Biochemist: How does a nanobody grip a site made mostly of loop, where exposed backbone and charged side chains lie among hydrophobic ones? The target is the Mg chelatase-related protein C-terminal domain-containing protein from unclassified Cyanobacteriota, possibly just one domain of it.

Target: MIEFPLPTAAARQTLWQQAIPADLNLDRQVRWARLAKLPLSGGEIMALAQTAIALAQQSDPPLLTLAHLKQSLALHQPGLAWPSQRKPPPHP

Starting nanobody: QVQLVESGGGLVQAGGSLRLSCAVSGRTDSLSFVGWFRQAPGKEREFVAGIDLDDGTTYVADSAKGRFTISRDNAKNSVYLQMDSLKPEDTALYYCAAAYRSPGFKPDRAKNYNYWGQGTQVTVSS

Predicted structure:
């Protein structure tokens, strides 16, 4: 059985930068290098980003937070833990 | 919910120095940038200097390079603009501004800044 390899961390960083609108504000805790650590395909990055962006649009001004990304990860990749200093967040 | 208060402006002779302060309060932990802009009468607001709050990288406009230094004091949640070798052309209303990071953020674009102070006047006499 052959699987396509995941994008490199550098490629994932570029994919995240392309997925997030240029004018969407990012909370200070949201960092490209941190996002790139998630072992995701390009398609998974795009899907996760779309949900997180939709969550960010509910605030004024729109602001993408770590909480939005964690919520989107739980929806799209249940079982994949967010890299943190403690135990992975509980699943919804 | 973010407030910026500038201070330290005044009248100074050409060749003199001033230190401007920007006190940043409210919900500040999400902010990524603080910048200084200035506006002389009849002119557009222009970027002077800025600082990245995460890594301390500074940005200084060409008109201010070698004369102005931006710094921060995290304990006081304040950003400073040290202005040396002042010229009459530096006369303007100086604004502090704060921003979140965005993928398209550029420190010298006023529209990228989400919060603005009221401004402090700097007047440099010849």
């Amino acid at each position: 059985m052959i699987e396509f390899p995941l994008p490199t961390a550098a490629a994932r960083q570029t994919l995240w930068q392309q997925a997030i609108p240029a004018d969407l504000n990012l909370d200070r805790q949201v960092r490209w290098a941190r996002l790139a650590k998630l072992p995701l395909s390009g398609g998974e990055i795009m899907a996760l980003a779309q949900t997180a962006i939709a969550l960010a649009q509910q605030s004024d001004p729109p602001l993408l937070t770590l909480a939005h990304l964690k919520q989107s990860l739980a929806l799209h990749q249940p079982g994949l833990a967010w890299p943190s200093q403690r135990k992975p967040p509980p699943h919804p | 919910q973010v407030q910026l208060v500038e201070s330290g402006g005044g009248l100074v002779q050409a060749g003199g120095s001033l230190r401007l302060s920007c006190a940043v309060s409210g919900r500040t932990d999400s902010l990524s940038f603080v910048g200084w802009f200035r506006q002389a009468p009849g002119k557009e607001r222009e970027f002077v200097a800025g600082i990245d709050l995460d890594d301390g990288t500074t940005y200084v406009a060409d008109s201010a390079k070698g004369r102005f230094t931006i710094s921060r004091d995290n304990a006081k949640n304040s950003v400073y603009l040290q202005m040396d070798s002042l010229k009459p052309e530096d006369t303007a209303l100086y604004y502090c501004a704060a921003a979140y990071r965005s993928p398209g953020f550029k420190p010298d674009r006023a529209k990228n800044y989400n919060y603005w102070g009221q401004g402090t006047q700097v007047t440099v006499s010849s």

Structural biologist: Polar groups that give up water need new partners, and hydrophobic ones need a close fit. Every structure and change in binding here is a prediction rather than a measurement. Numbering runs sequentially along each chain, not by an antibody scheme. Each variant is compared with the baseline, the best design so far.

Biochemist: What comes of changing the nanobody's D to N at position 29 in CDR1 and R to K at position 101 in CDR3?

Structural biologist: That is expected to hurt badly. In the baseline, D29 grazes the target's R28, and R101 hydrogen-bonds to the target's L26, backbone to backbone. The variant has no reliable pose. Lysine could keep that bond, so the contacts offer little explanation.

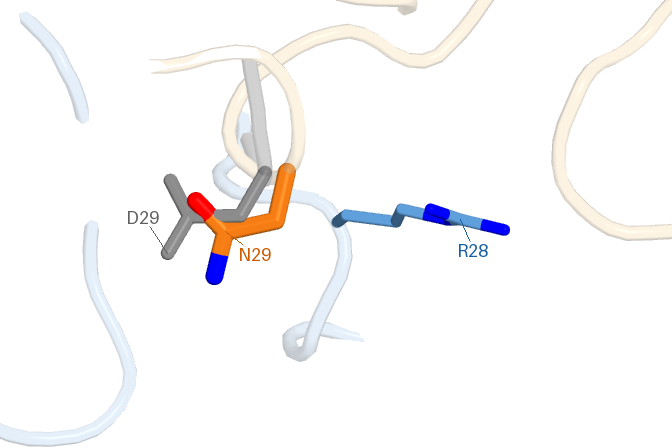
D to N at position 29 near target R28, overlaid on the baseline pose, with the old side chain gray, the new orange and target residues blue. Here and below, any dashes link polar atoms that lie close in one sampled model; the text goes by what most predictions agree on, which may be fewer bonds.

Biochemist: What about L to W at position 31, G to V at position 104 and N to Y at position 114?

Structural biologist: A large loss of binding is expected. The binder's L31 and N114 only brush the target's R28 and N25, while G104 shares a backbone hydrogen bond with its A22. All three grow, so crowding may be why no convincing complex emerges.

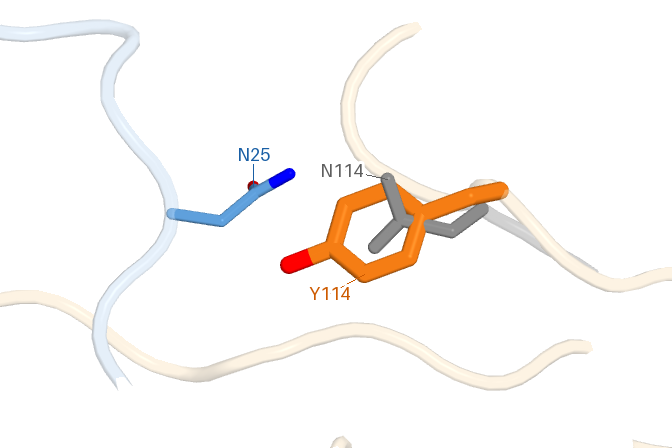
N to Y at position 114 near target N25, overlaid on the baseline pose.

Biochemist: And D to V at position 54, F to I at position 105 and Y to W at position 115?

Structural biologist: These too are expected to hurt greatly, leaving the pose uncertain. Valine cannot make the salt bridge from D54, in CDR2, to the target's R28. F105 and Y115 merely skim the target's A22 and P61, but their substitutions may share the blame.

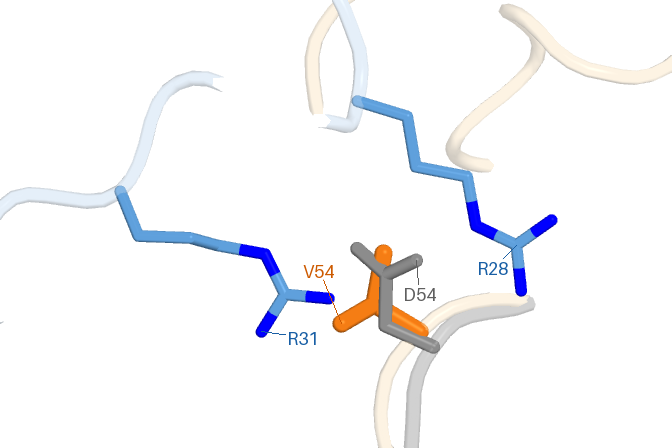
D to V at position 54 near target R28 and R31, overlaid on the baseline pose.

Biochemist: Within CDR3, take S to L at position 102, G to F at position 104 and N to I at position 114.

Structural biologist: The combination is expected to hurt. S102 hydrogen-bonds to the backbone of the target's A22 and rests against its D23. Leucine lacks the hydroxyl, and phenylalanine adds bulk where the backbones meet. Either might matter, but the variant cannot be placed with confidence.

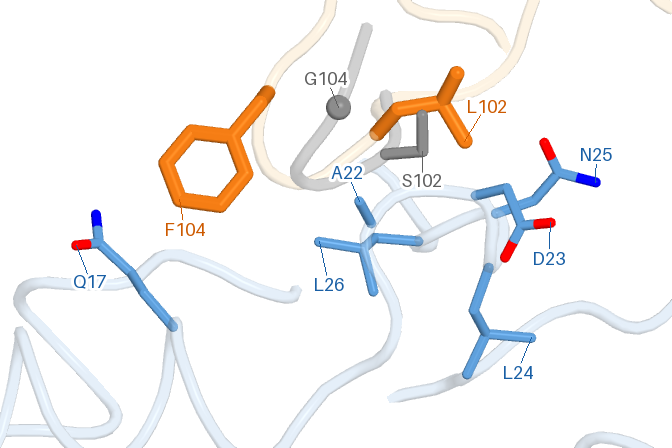
S to L at position 102 and G to F at position 104, with target Q17 and A22 through L26.

Biochemist: What does S to F at position 30 do alone?

Structural biologist: It is expected to hurt severely. This CDR1 serine hydrogen-bonds to the target's D27, and with phenylalanine no dependable pose remains. A large nonpolar ring is probably a poor neighbor for that carboxylate.

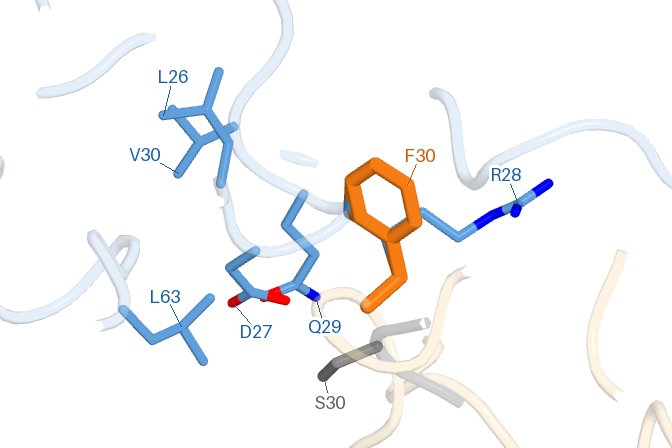
S to F at position 30, with target L26 through V30 and L63.

Biochemist: How about R to I at position 101 with P to M at position 103?

Structural biologist: Binding is expected to suffer. P103 nestles against the target's I20, P21, A22, L26 and W32, a largely hydrophobic patch. Methionine is more flexible, and a branched isoleucine might disturb the backbone bond from position 101 to L26. With the pose unresolved, both ideas are guesses.

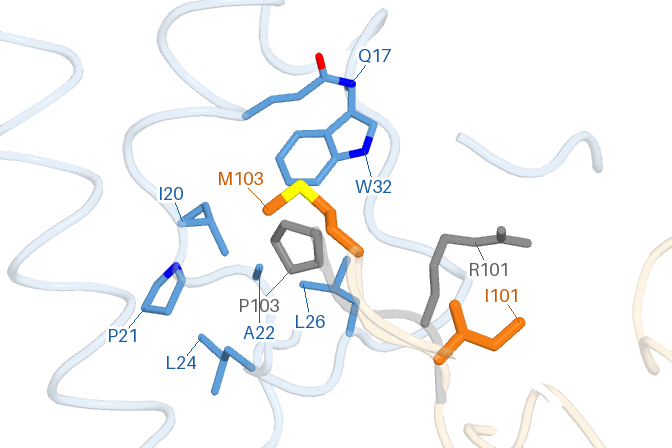
R to I at position 101 and P to M at position 103, with target Q17, I20, P21, A22, L24, L26 and W32.

Biochemist: And S to H at position 30?

Structural biologist: Histidine is expected to hurt, and gives no trustworthy pose. It can donate a hydrogen bond, so polarity alone seems insufficient. Together with phenylalanine, it suggests that the spot beside the target's D27 suits something small.

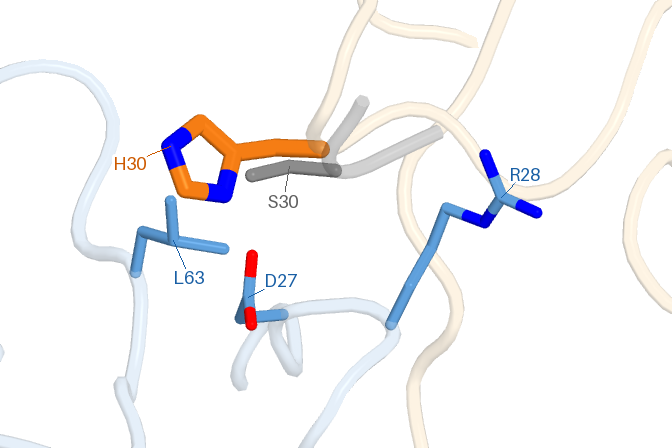
S to H at position 30, with target D27, R28 and L63.

Biochemist: Consider S to P at position 30, Y to F at position 100 and R to K at position 101.

Structural biologist: Together they are expected to hurt a great deal, and the binder's placement becomes unclear. Proline removes the hydroxyl that meets the target's D27. Y100, which lies against the target's N25 and L63, loses its hydroxyl too. Neither effect is separable from the lysine's.

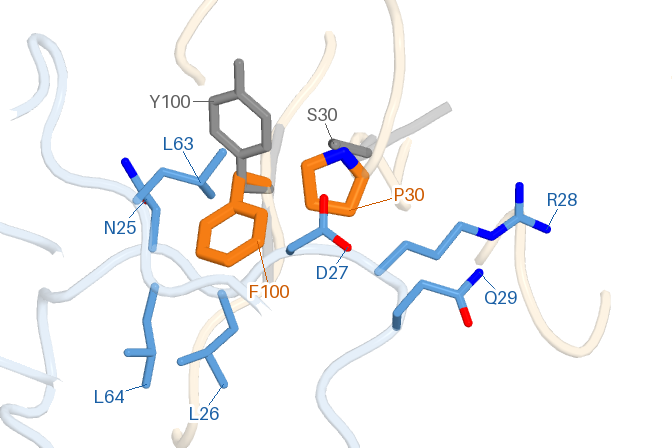
Y to F at position 100 and S to P at position 30, overlaid on the baseline pose, with target N25 through Q29, L63 and L64.

Biochemist: What happens with G to S at position 104?

Structural biologist: That is expected to help, and it becomes the baseline. Serine keeps the backbone hydrogen bond to the target's A22, adds a side-chain bond to that residue's backbone, and packs against it. A small hydroxyl seems well matched to exposed main chain that valine or phenylalanine could not hydrogen-bond through their side chains.

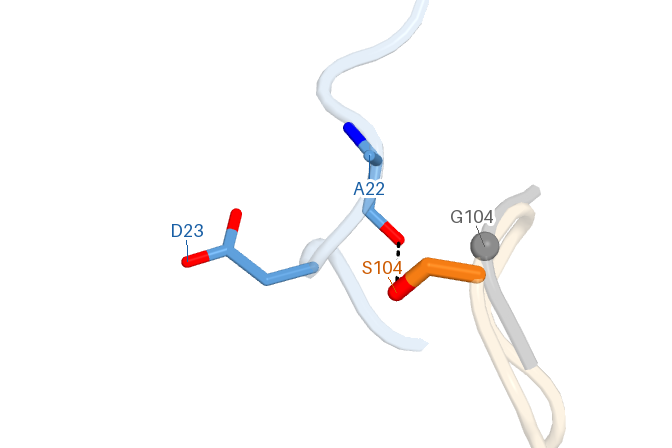
G to S at position 104, with target A22 and D23.

Biochemist: And Y to W at position 100?

Structural biologist: Tryptophan is expected to hurt considerably. Tyrosine's contacts with the target's N25 and L63 give way to an uncertain pose. The larger ring system may simply not fit there.

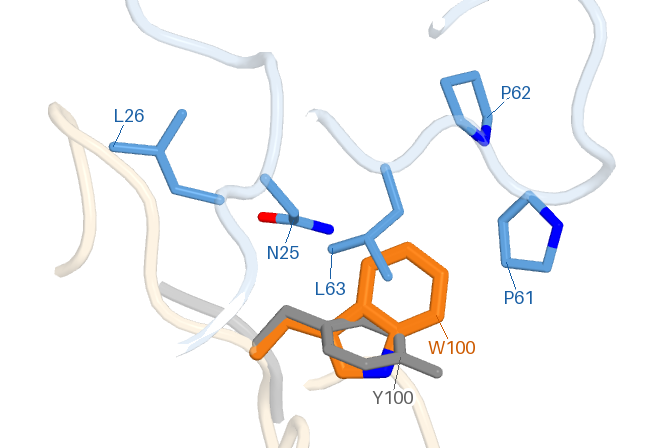
Y to W at position 100, with target N25, L26, P61, P62 and L63.

Biochemist: What about D to G at position 108?

Structural biologist: No real change is expected, so the baseline stands. Neither residue at this CDR3 position makes lasting contact with the target, and the charge appears dispensable.

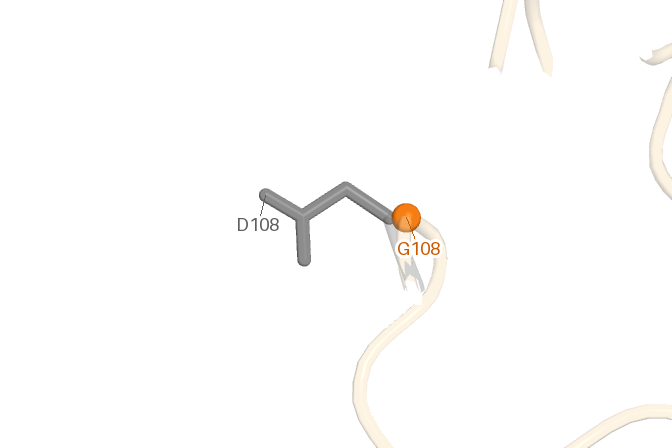
D to G at position 108, with no target residue close enough to draw.

Biochemist: How does D to S at position 29 fare with P to I at position 103?

Structural biologist: The pair is expected to help greatly, and both enter the baseline. Position 29 still just grazes the target's R28. Proline in the preceding baseline touches the target's P21, A22 and L26, whereas isoleucine packs against Q17, I20, A22 and W32 and gains a backbone hydrogen bond with A22. Unlike proline, it has an amide hydrogen to donate. That makes position 103 the likelier cause, though this variant does not isolate it.

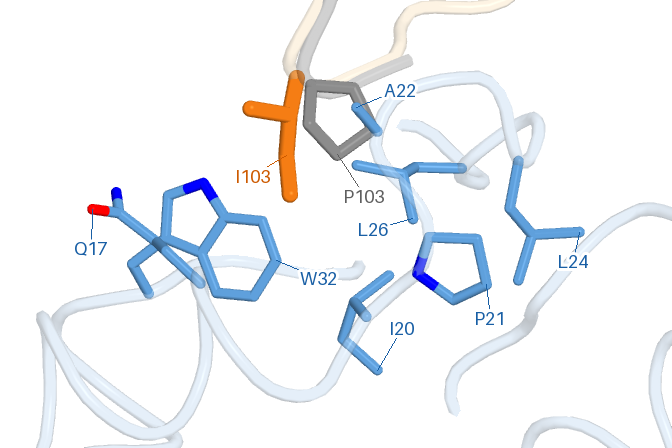
P to I at position 103, with target Q17, I20, P21, A22, L24, L26 and W32.

Biochemist: Suppose we have D to Y at position 54 and I to L at position 103.

Structural biologist: Binding is expected to stay about level, so neither is kept. Leucine reproduces isoleucine's contacts. Tyrosine gives up the salt bridge but lies against the target's R28 and R31. The binder's L53 loses its backbone hydrogen bond to R28, while its T28, S29 and S30 gain such bonds. The salt bridge looks replaceable when other contacts compensate.

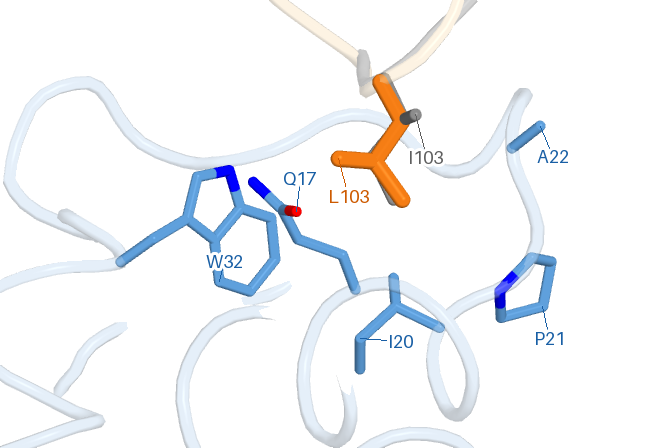
I to L at position 103, with target Q17, I20, P21, A22 and W32.

Biochemist: And I to P at position 103 with S to G at position 104?

Structural biologist: Restoring those starting residues is expected to hurt sharply. Proline returns to the target's I20, P21, A22, L26 and W32, but loses Q17 and the backbone bond to A22. Glycine retains only its own backbone bond. The binder's S29 remains, so it seems unable to sustain the gains alone.

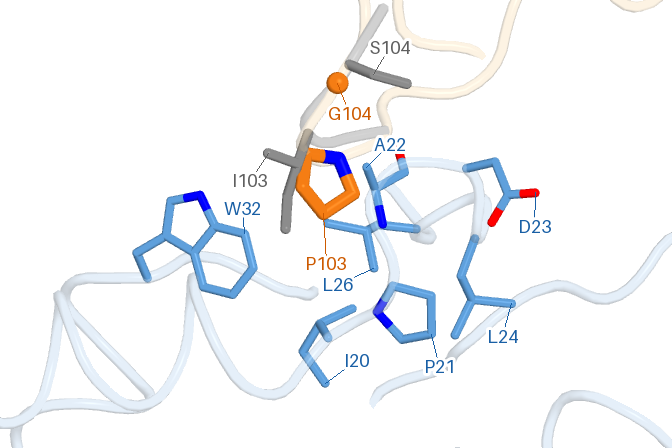
I to P at position 103 and S to G at position 104, with target I20 through L24, L26 and W32.

Biochemist: What of L to F at position 53 and R to K at position 101?

Structural biologist: A steep drop in binding is expected, with no credible pose. L53 and R101 hold the target's R28 and L26 through their backbones, which does not explain a side-chain effect. Every variant with K101 fares badly, making it suspect, but it never appears alone.

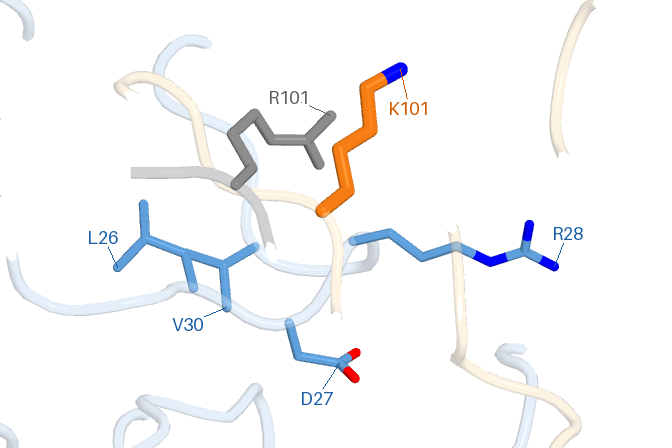
R to K at position 101, with target L26, D27, R28 and V30.

Biochemist: Take V to G at position 34, K to D at position 106 and D to G at position 108.

Structural biologist: They are expected to make little difference and are not carried forward. None of these positions touches the target consistently, before or after, which may be why even a charge reversal is tolerated.

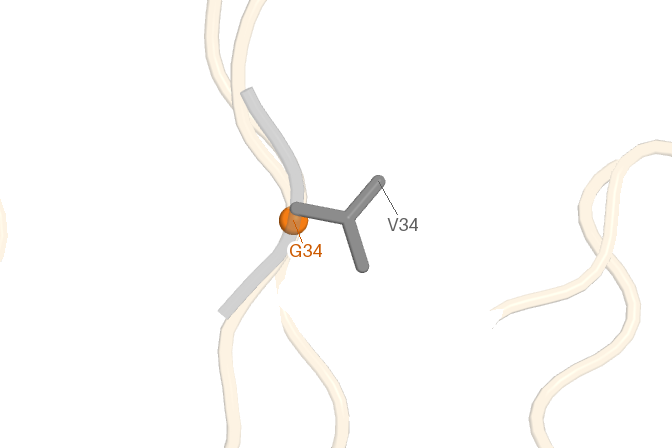
V to G at position 34, with no target residue close enough to draw.

Biochemist: And D to G at position 108, A to P at position 110 and Y to W at position 113?

Structural biologist: This set is expected to help, and all three join the baseline. None has a steady target contact in either form, so contacts do not explain the gain. They might favor CDR3's bound shape. G108 alone is neutral on an earlier baseline, which points to the other two or the combination.

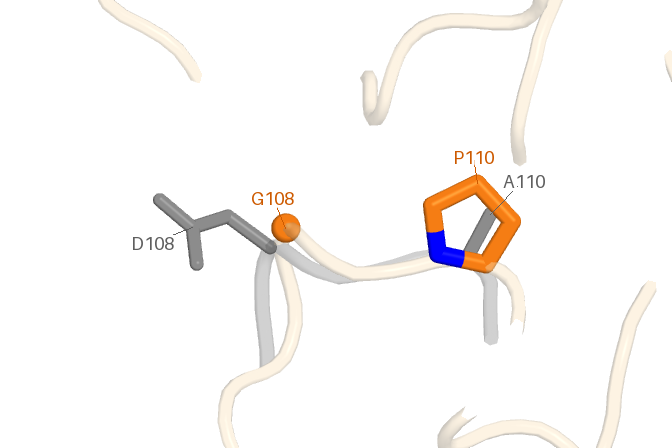
D to G at position 108 and A to P at position 110, with no target residue close enough to draw.

Biochemist: What does S to T at position 29 do?

Structural biologist: It is expected neither to help nor to hurt, so serine stays. Both only brush the target's R28. The binder's L31 gains a backbone hydrogen bond to R28, without evident benefit.

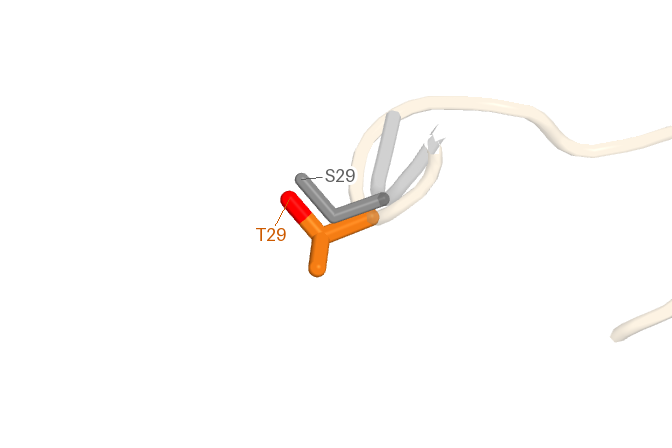
S to T at position 29, with no target residue close enough to draw.

Biochemist: And Y to N at position 100 with I to V at position 103?

Structural biologist: These are expected to hurt heavily, and no firm pose survives. Asparagine removes the ring lying on the target's N25 and L63, and valine shortens the side chain reaching its Q17, I20 and W32. Lost packing at either place could be responsible.

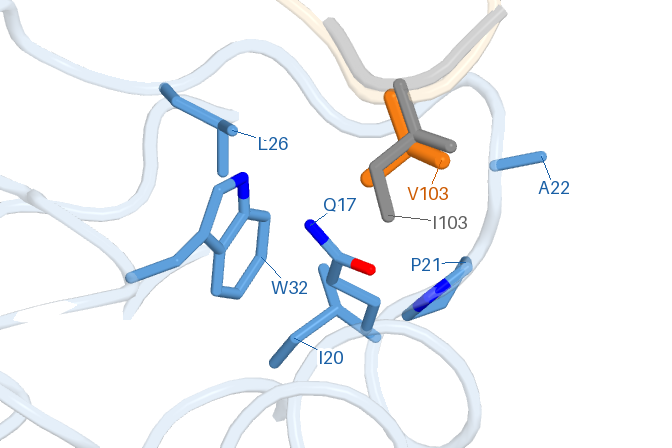
I to V at position 103, with target Q17, I20, P21, A22, L26 and W32.

Biochemist: Which design comes out best overall?

Structural biologist: The one carrying S29, I103, S104, G108, P110 and W113. Its modelled interface is confident, and it is predicted to bind far better than the start.

Final nanobody: QVQLVESGGGLVQAGGSLRLSCAVSGRTSSLSFVGWFRQAPGKEREFVAGIDLDDGTTYVADSAKGRFTISRDNAKNSVYLQMDSLKPEDTALYYCAAAYRSISFKPGRPKNWNYWGQGTQVTVSS

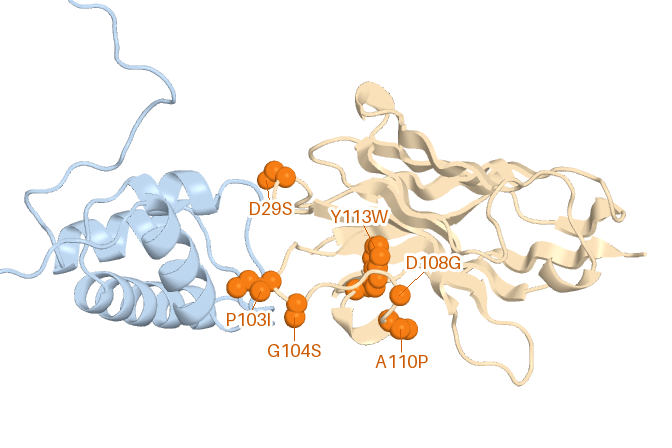
The final complex, target pale blue and binder pale orange, with side chains that differ from the start as orange spheres.

Biochemist: So what does this target want from a binder?

Structural biologist: The predictions favor a CDR3 that follows the target's loop, with backbone hydrogen bonds from binder positions 101, 103 and 104 to its L26 and A22. Position 103 suits isoleucine, or apparently leucine, against the target's Q17, I20 and W32. Position 104 suits a small serine bonding to A22. They also favor keeping the binder's Y100 against N25 and L63, S102 against D23, and S30 bonded to D27. The target's R28 is held by the binder's L53 backbone and D54, though tyrosine at 54 is tolerated alongside L103.

They argue against rings at binder position 30 and tryptophan at 100. Less certainly, since these come with other substitutions, they disfavor proline at 103, bulk at 104 and replacing R101.